# A nanobody against a surface-adhesin protein E-like domain

The starting design was a 123-residue nanobody, modelled with its three CDR loops against a surface-adhesin protein E-like domain-containing protein from Enterobacterales. All structures and binding effects here were predicted, not measured, and could be mistaken.

Target sequence: MKFPLWLMFFLLTGCALKNTTSPDTPAKKPAGLIKLLSDDHAINYADLRMVSMYQGNSHLRRFYTINNYKETKRISSQPPVYVNSSRMINVINCDKNQRSVMGWTLFTKPYAEGDIIYAKPDIGQWESFPPKSIIGMLAQLVCKIPADRLNPEPGQDIRKPLLDN

Starting nanobody: QVQLQESGGGLVQAGGSLRVSCAASGRTISLYNMAWFRQAPGKEREFLAAMGWAGSTDYGDSVRGRFTISRDYAKNSVDLQLDGLRPEDTAVYYCAARLGPMLRRGAESYEYWGQGTQVTVSS

In silico complex, binder last:
Amino acid sequence: MKFPLWLMFFLLTGCALKNTTSPDTPAKKPAGLIKLLSDDHAINYADLRMVSMYQGNSHLRRFYTINNYKETKRISSQPPVYVNSSRMINVINCDKNQRSVMGWTLFTKPYAEGDIIYAKPDIGQWESFPPKSIIGMLAQLVCKIPADRLNPEPGQDIRKPLLDN
Amino acid sequence: QVQLQESGGGLVQAGGSLRVSCAASGRTISLYNMAWFRQAPGKEREFLAAMGWAGSTDYGDSVRGRFTISRDYAKNSVDLQLDGLRPEDTAVYYCAARLGPMLRRGAESYEYWGQGTQVTVSS
């Protein structure tokens, strides 16, 4: 009954997805991930377990967000490599209420687990956000942490990605 | 590297429709966020639309509801359907690509660019 209504000719374009392929349940969600939103393509989480300064600046707050993709996508055929999640470095400027994504990593398993596929710095573009947005709520949370209670800023990840060319 | 080539531009009357296409070569675009921009003489480059490699879309406010981005994975291409065209839509239309998980509106975020195709809308 529900299945036929999902068979639009459009691949993955967002009706009530009848091709529910998502590997959403096999992996256990790590403690401390806060679900931010879900759309037809991904479930987005914030990881607030490790909020730190960015480059030693107490007015900049660094934390991860994670996309768990609802459909696995093959990105290499030889060797076969599949993406199931990505992780982004978010930085909030608490003085200007701006956010930037400073880097990202693709992973073979949900929740930023498994092997690293690609990891790249990104061009940090500062963007304002509405105070009553999801990012606005995150900013209030991370900006309230006293600087002396922040976690150490994570070091450079030295693991070799599967696809670095 | 990825090489991008736009086509499908031309002259069209106001209220008309046009489809511009971006063919990619060198690598498949399946990992790339694809975007369309336009630039009229003397104006800043304007973000029109983007489609993420996982299927998410974003549209600029001036074109939301009129323009539609789509991909053809078999042809390794991305198209922009331009409906309800107005004289102010006259511009060179550029295709762009970036690797990564986030859609971006800023042109500086895109690594690869086509050479553009002219769209001219007469009144």

Numbering is sequential along each chain rather than by an antibody scheme, and all mutations were in the binder.

In CDR1, L31 rested on target I75. In CDR2, W53 and A54 lay against target Y69. CDR3 placed L99, P101 and M102 over a hydrophobic patch of target M88, V101 and W104, while its charged residues paired with target K120 and D122.

## CDR2 and the middle of CDR3

Trial 1 made G55L, at a CDR2 glycine that only grazed target H41. The mutation was likely a setback, and the starting design stayed. No reliable pose emerged to explain why, though the loop may have needed glycine's small size or backbone freedom.

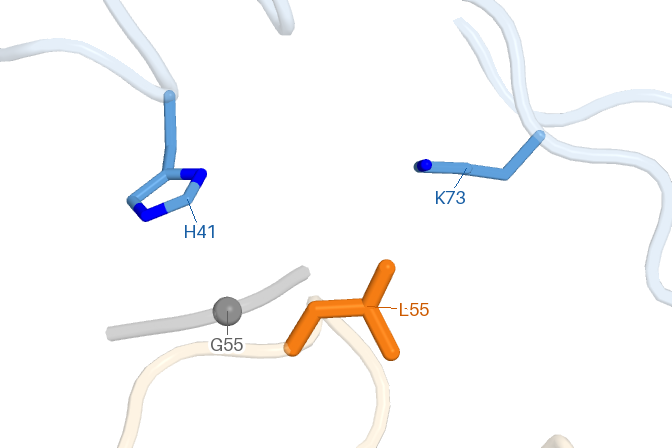
G55L is shown near target H41 and K73, with the old side chain in gray, the new one in orange and target residues in blue. Here and below, any dashes link polar atoms that lie close in one sampled model; the discussion ignores those that don't recur across predictions.

Trial 2 made P101L, replacing a CDR3 proline seated on target S86, M88 and W104. With this mutation included, the binder was expected to underperform the starting design. The variant could not be placed with confidence. Leucine is also nonpolar, so proline may have mattered for its compact ring and its hold on the backbone.

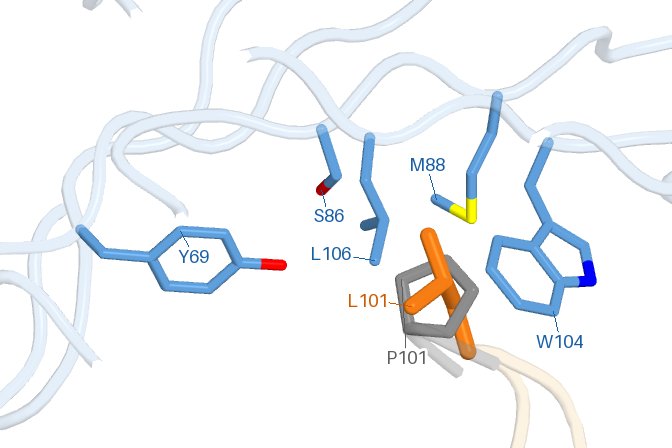
P101L is shown with target Y69, S86, M88, W104 and L106.

Trial 3 combined A54G, S56G, P101Y and E108T. A54 had touched target Y69 and hydrogen-bonded through its backbone to target H41, which S56 brushed. P101 had sat on the hydrophobic patch, and E108 had hydrogen-bonded to target Q125. The variant lost predicted affinity. Its pose was uncertain, and no single mutation could be blamed, although the glycines may have loosened CDR2 and tyrosine may have crowded the patch.

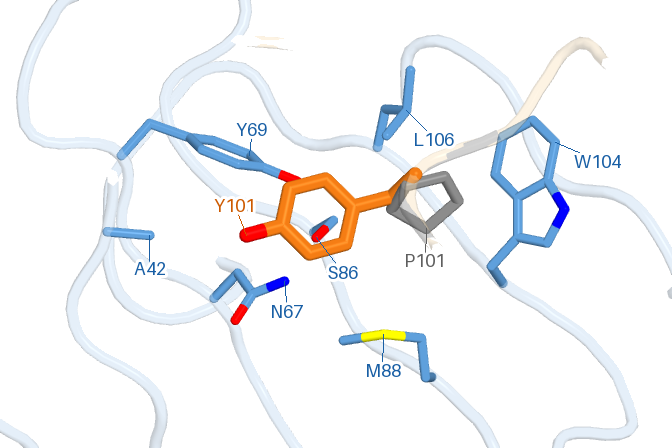
P101Y is laid onto the earlier design's pose, near target S86, M88 and W104.

Trial 4 paired S30G, at a CDR1 serine in slight contact with target K73, with A54P, at the alanine beside target H41 and Y69. On this prediction, the pair would make binding weaker, so the starting design remained. There was no dependable pose to inspect. Proline restricts the backbone and removes its amide hydrogen, either of which might have disturbed CDR2.

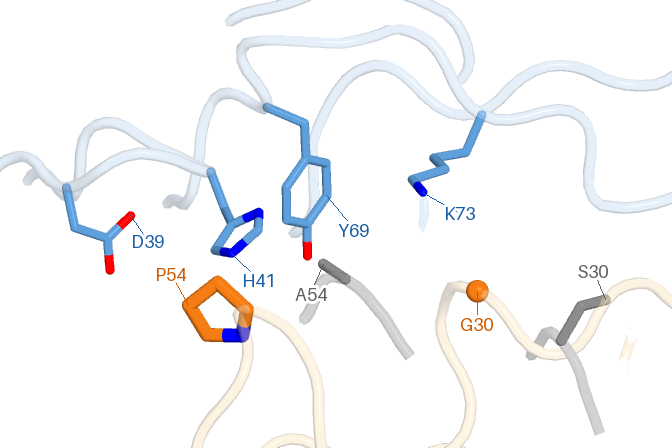
A54P and S30G are shown with target D39, H41, Y69 and K73.

## The polar rim of the hydrophobic patch

Trial 5 made A54D and R104K. A54 had contacted target H41 and Y69, while R104 had formed a salt bridge with target D122 and a hydrogen bond to the backbone of target V101. The predicted change in binding was an increase, and this became the best design so far.

The pose shifted. D54 lay against target H41 and Y69, its backbone bonded to target K73, and K104 paired with target E127. In CDR1, S30 reached target I75 and L31 reached target Y118. Meanwhile R98 lost target D122, E108 lost target Q125, and W53 no longer rested on target K73. Aspartate plausibly suited its histidine, tyrosine and lysine neighbors, but this trial did not separate the mutations.

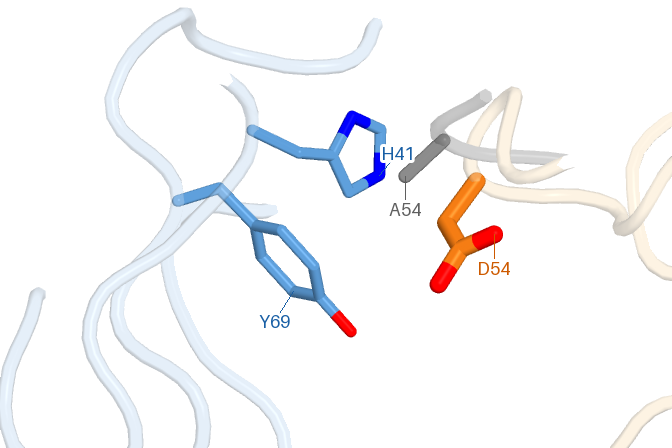
A54D is shown with target H41 and Y69.

Trial 6 added S30D and L99E. S30 had leaned on target I75 and bonded to its backbone, and L99 had rested on target K120. The pair was likely an improvement and was carried forward. D30 stayed on target I75 and hydrogen-bonded to the backbone and side chain of target S76. E99 gained a hydrogen bond to target Y118 and a salt bridge with target K120. Each carboxylate found polar partners, so either could have supplied the gain.

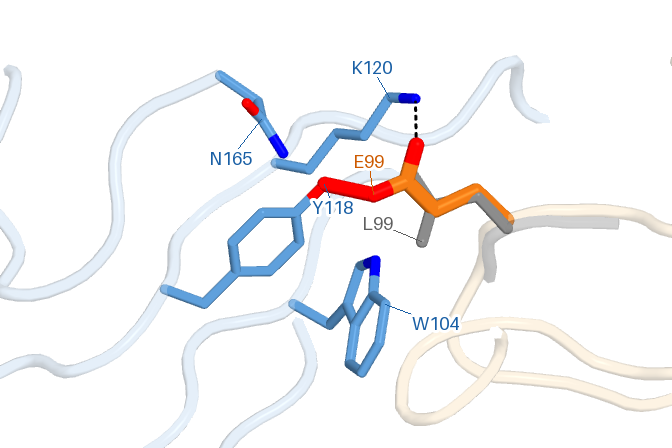
L99E is shown with target W104, Y118, K120 and N165.

Trial 7 made L31G and D54L. L31 had covered target I75 and Y118, and D54 had hydrogen-bonded to target H41 and K73 while touching target Y69. With these mutations, the binder was expected to fall far short of the best design so far. G31 scarcely reached target I75, and L54 lay on target Y69 and K73 without hydrogen bonds. D30 also lost target S76, and W53 lost target W104. Some added CDR3 packing apparently could not offset these losses.

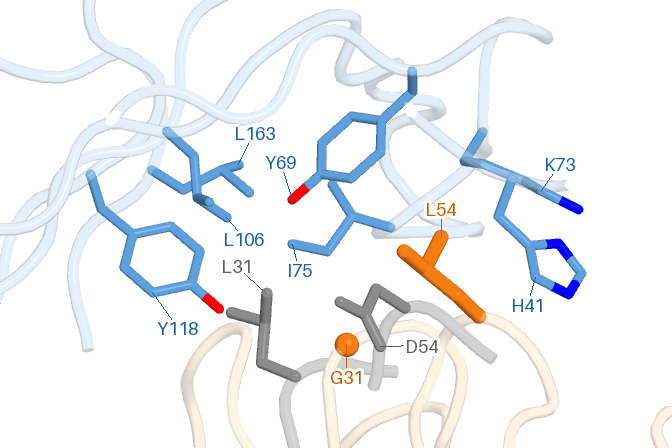
D54L and L31G are shown with target H41, Y69, K73, I75 and Y118.

Trial 8 made the reversion K104R, at the lysine paired with target E127. The variant roughly kept its predicted affinity, and lysine stayed. Arginine formed the same salt bridge, so either positive side chain seemed adequate. This pointed to A54D as the more useful mutation of trial 5, although the background had since changed.

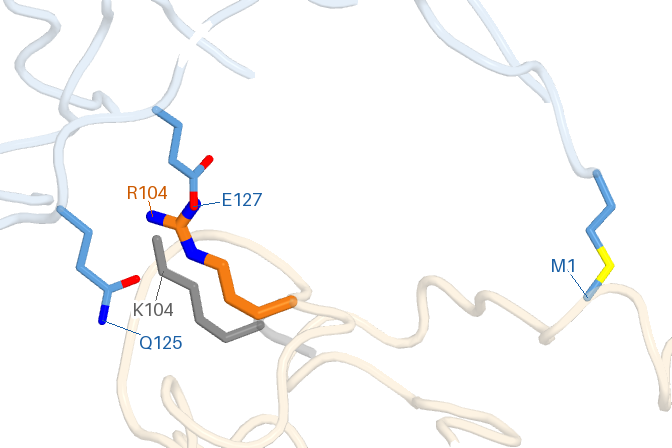
K104R is shown with target M1, Q125 and E127.

Trial 9 made G100E and S109T in CDR3. G100 had skimmed target W104, and S109 had hydrogen-bonded to target Q125. On this prediction, the pair would make binding much weaker. E100 only brushed target K120, D122 and I123, and T109 held no lasting contact. W53 gained target S86, but D30 lost its bond to the target S76 side chain and D54 loosened from target H41. A carboxylate near target D122 may have been repelled, or replacing glycine may have strained the loop.

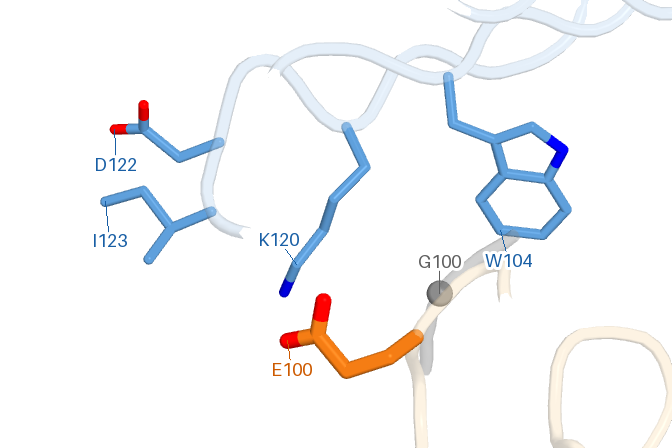
G100E is shown with target W104, K120, D122 and I123.

## Around target Y118 and W104

Trial 10 made T28L, at a CDR1 threonine with only a glancing contact to target S76. Computed binding increased, and the mutation was kept. L28 settled on target Y118, and neighboring R27 gained a hydrogen bond to the backbone of target D164. The longer, nonpolar side chain probably covered aromatic surface that threonine had left unused.

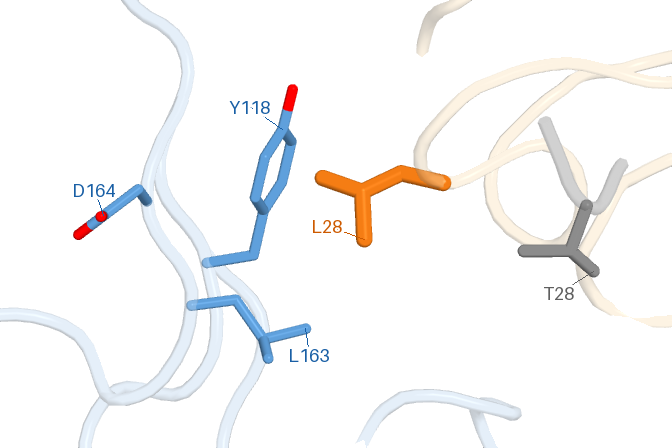
T28L is shown with target Y118, L163 and D164, with the old binder laid onto the new pose.

Trial 11 combined L31Q and P101S. L31 had lain on target I75 and Y118, and P101 on target M88 and W104. The pair was likely a large setback. The binder took a different pose, with Q31 on target W104 and S101 against target R99, its backbone bonded to target R99 and E127. Making both positions polar probably removed packing that had held the earlier orientation.

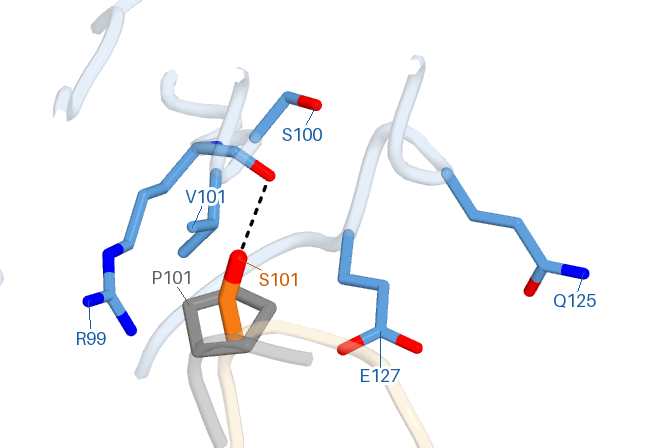
P101S is shown with target R99, V101 and E127, with the old binder laid onto the new pose.

Trial 12 made G52A, S56E, R98K and E99L. G52 and R98 had held no steady contact, S56 had grazed target H41, and E99 had bonded to target Y118 and K120. With this set included, the binder was predicted to outbind the best design so far, and all four were carried forward.

The restored L99 spread across target W104, Y118 and K120. Elsewhere, L31 gained target L106 and D54 packed against target K73. A52 and E56 made no stable contact, and K98 sat near the like charge of target K120. Broader hydrophobic packing was a plausible source of the gain, but the trial isolated none of the mutations.

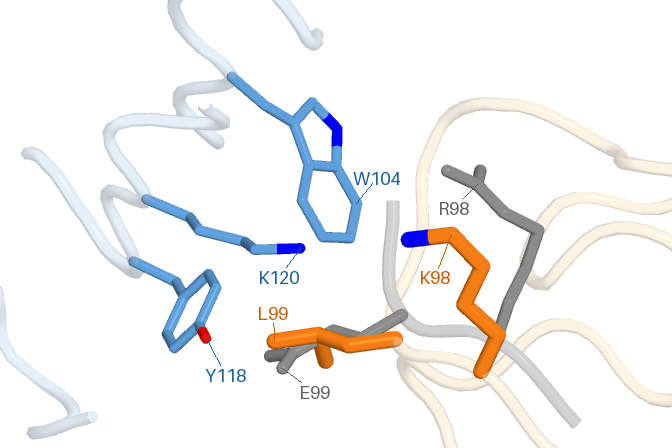
E99L and R98K are shown with target W104, Y118 and K120.

## Where CDR1 and CDR3 meet the target

Trial 13 paired R27G with P101R. R27 had bonded to the backbone of target D164, and P101 had rested on target M88 and W104. The variant lost a great deal of predicted affinity. No trustworthy pose was found. Removing the CDR1 arginine and putting a long, charged side chain over the hydrophobic patch could each have contributed.

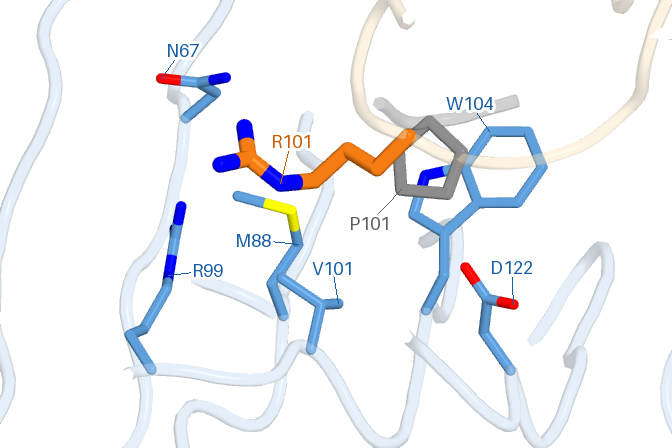
P101R is laid onto the earlier design's pose, near target M88, R99, V101 and W104.

Trial 14 made P101I alone, again replacing the proline on target M88 and W104. On this prediction, the mutation would weaken binding. I101 kept target W104 but exchanged target M88 for I123. W53 gained target V83, while D54 lost its packing against target K73. As with leucine, hydrophobicity seemed unable to stand in for proline's shape.

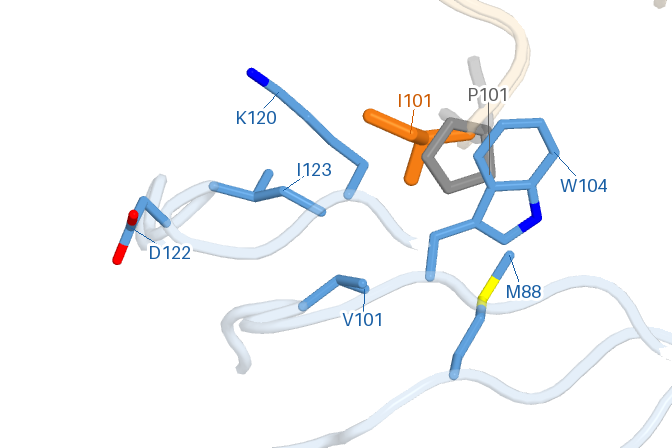
P101I is shown with target M88, V101, W104 and I123.

Trial 15 made D30I, at the aspartate that touched target I75 and hydrogen-bonded to target S76. The predicted change in binding was a large decrease. I30 still lay on target I75 but made no hydrogen bonds. R27 also lost target D164, and L28 lost target Y118 and L163, suggesting that the aspartate had helped position this whole stretch of CDR1.

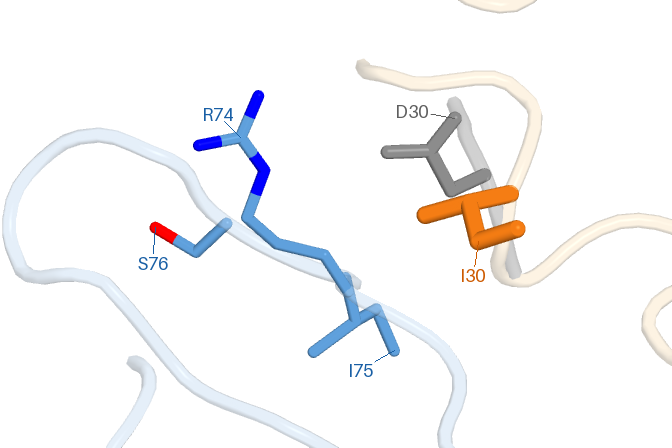
D30I is shown with target R74, I75 and S76.

Trial 16 made D30S and L31W. D30 had engaged target I75 and S76, and L31 had fitted among target I75, L106 and Y118. The pair was likely a major setback. The pose was too uncertain to interpret. Serine had been accommodated in earlier designs, which cast suspicion on tryptophan's bulk, though losing the aspartate may also have hurt.

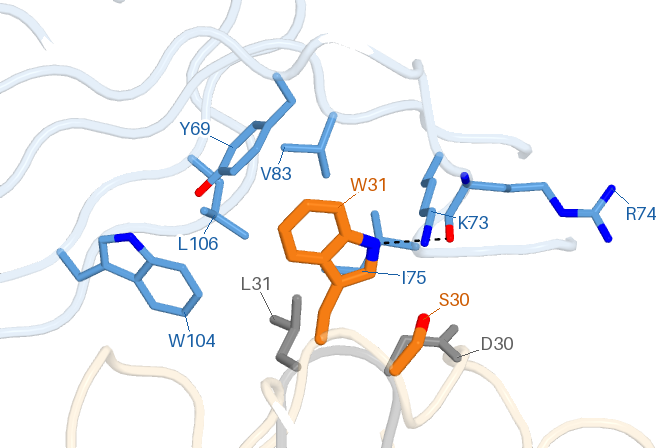
L31W and D30S are shown with target K73, I75, V83, W104 and L106.

Trial 17 made L99D, at the leucine covering target W104, Y118 and K120. With this mutation, the binder was expected to underperform the best design so far. D99 hydrogen-bonded to target Y118 and formed a salt bridge with target K120, much as glutamate had, but gave up the packing on the aromatic rings. Those polar bonds apparently did not repay the loss, which hinted that S30D had driven the gain in trial 6.

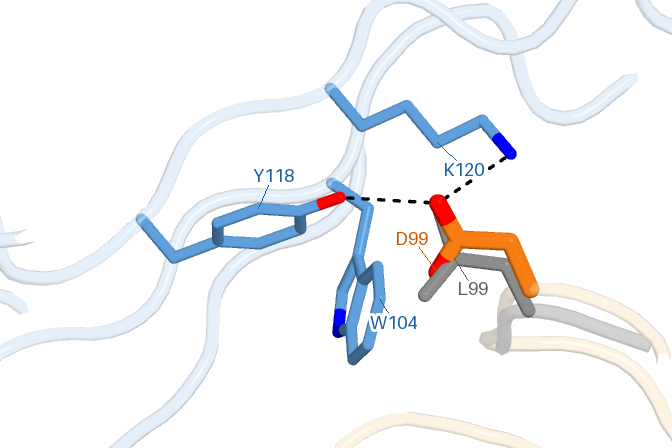
L99D is shown with target W104, Y118 and K120.

## The whole interface

The best design overall came from trial 12 and carried T28L, S30D, G52A, A54D, S56E, R98K and R104K. It was predicted to bind far better than the start, and its interface was modelled with confidence.

Final nanobody: QVQLQESGGGLVQAGGSLRVSCAASGRLIDLYNMAWFRQAPGKEREFLAAMAWDGETDYGDSVRGRFTISRDYAKNSVDLQLDGLRPEDTAVYYCAAKLGPMLKRGAESYEYWGQGTQVTVSS

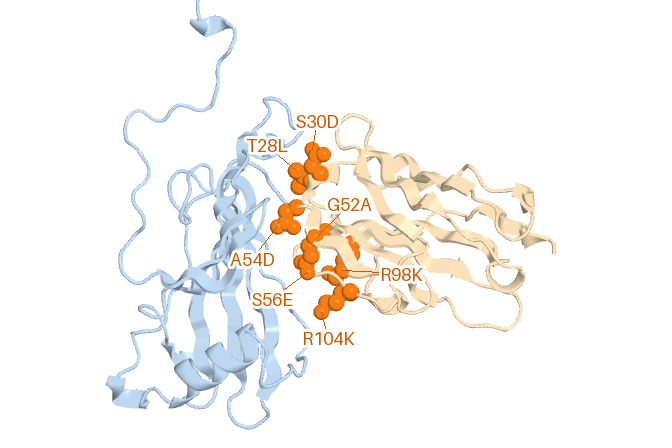
The final complex is shown with the target in pale blue, the binder in pale orange and the side chains that differ from the start as orange spheres.

The predictions favored a hydrophobic center with well-fitted side chains. Binder leucines at 28, 31 and 99 gathered around target Y118, and W53 lay across target Y69, K73, W104 and L106. P101 sat on target M88 and W104, with M102 on target V101.

Around that center they favored specific polar partners: aspartate at binder position 30 for target S76, aspartate at 54 beside target Y69 and K73, and lysine or arginine at 104 for target E127. Binder R27 and the G100 backbone added hydrogen bonds to target D164 and K120, respectively. The separate value of G52A, S56E and R98K remained unknown.

The predictions disfavored every variant that replaced binder P101, as well as isoleucine at 30, leucine at 55 and aspartate at 99. On the weaker evidence of combined mutations, they also argued against replacing G100, putting leucine at 54, or making L31 tiny, polar or bulky.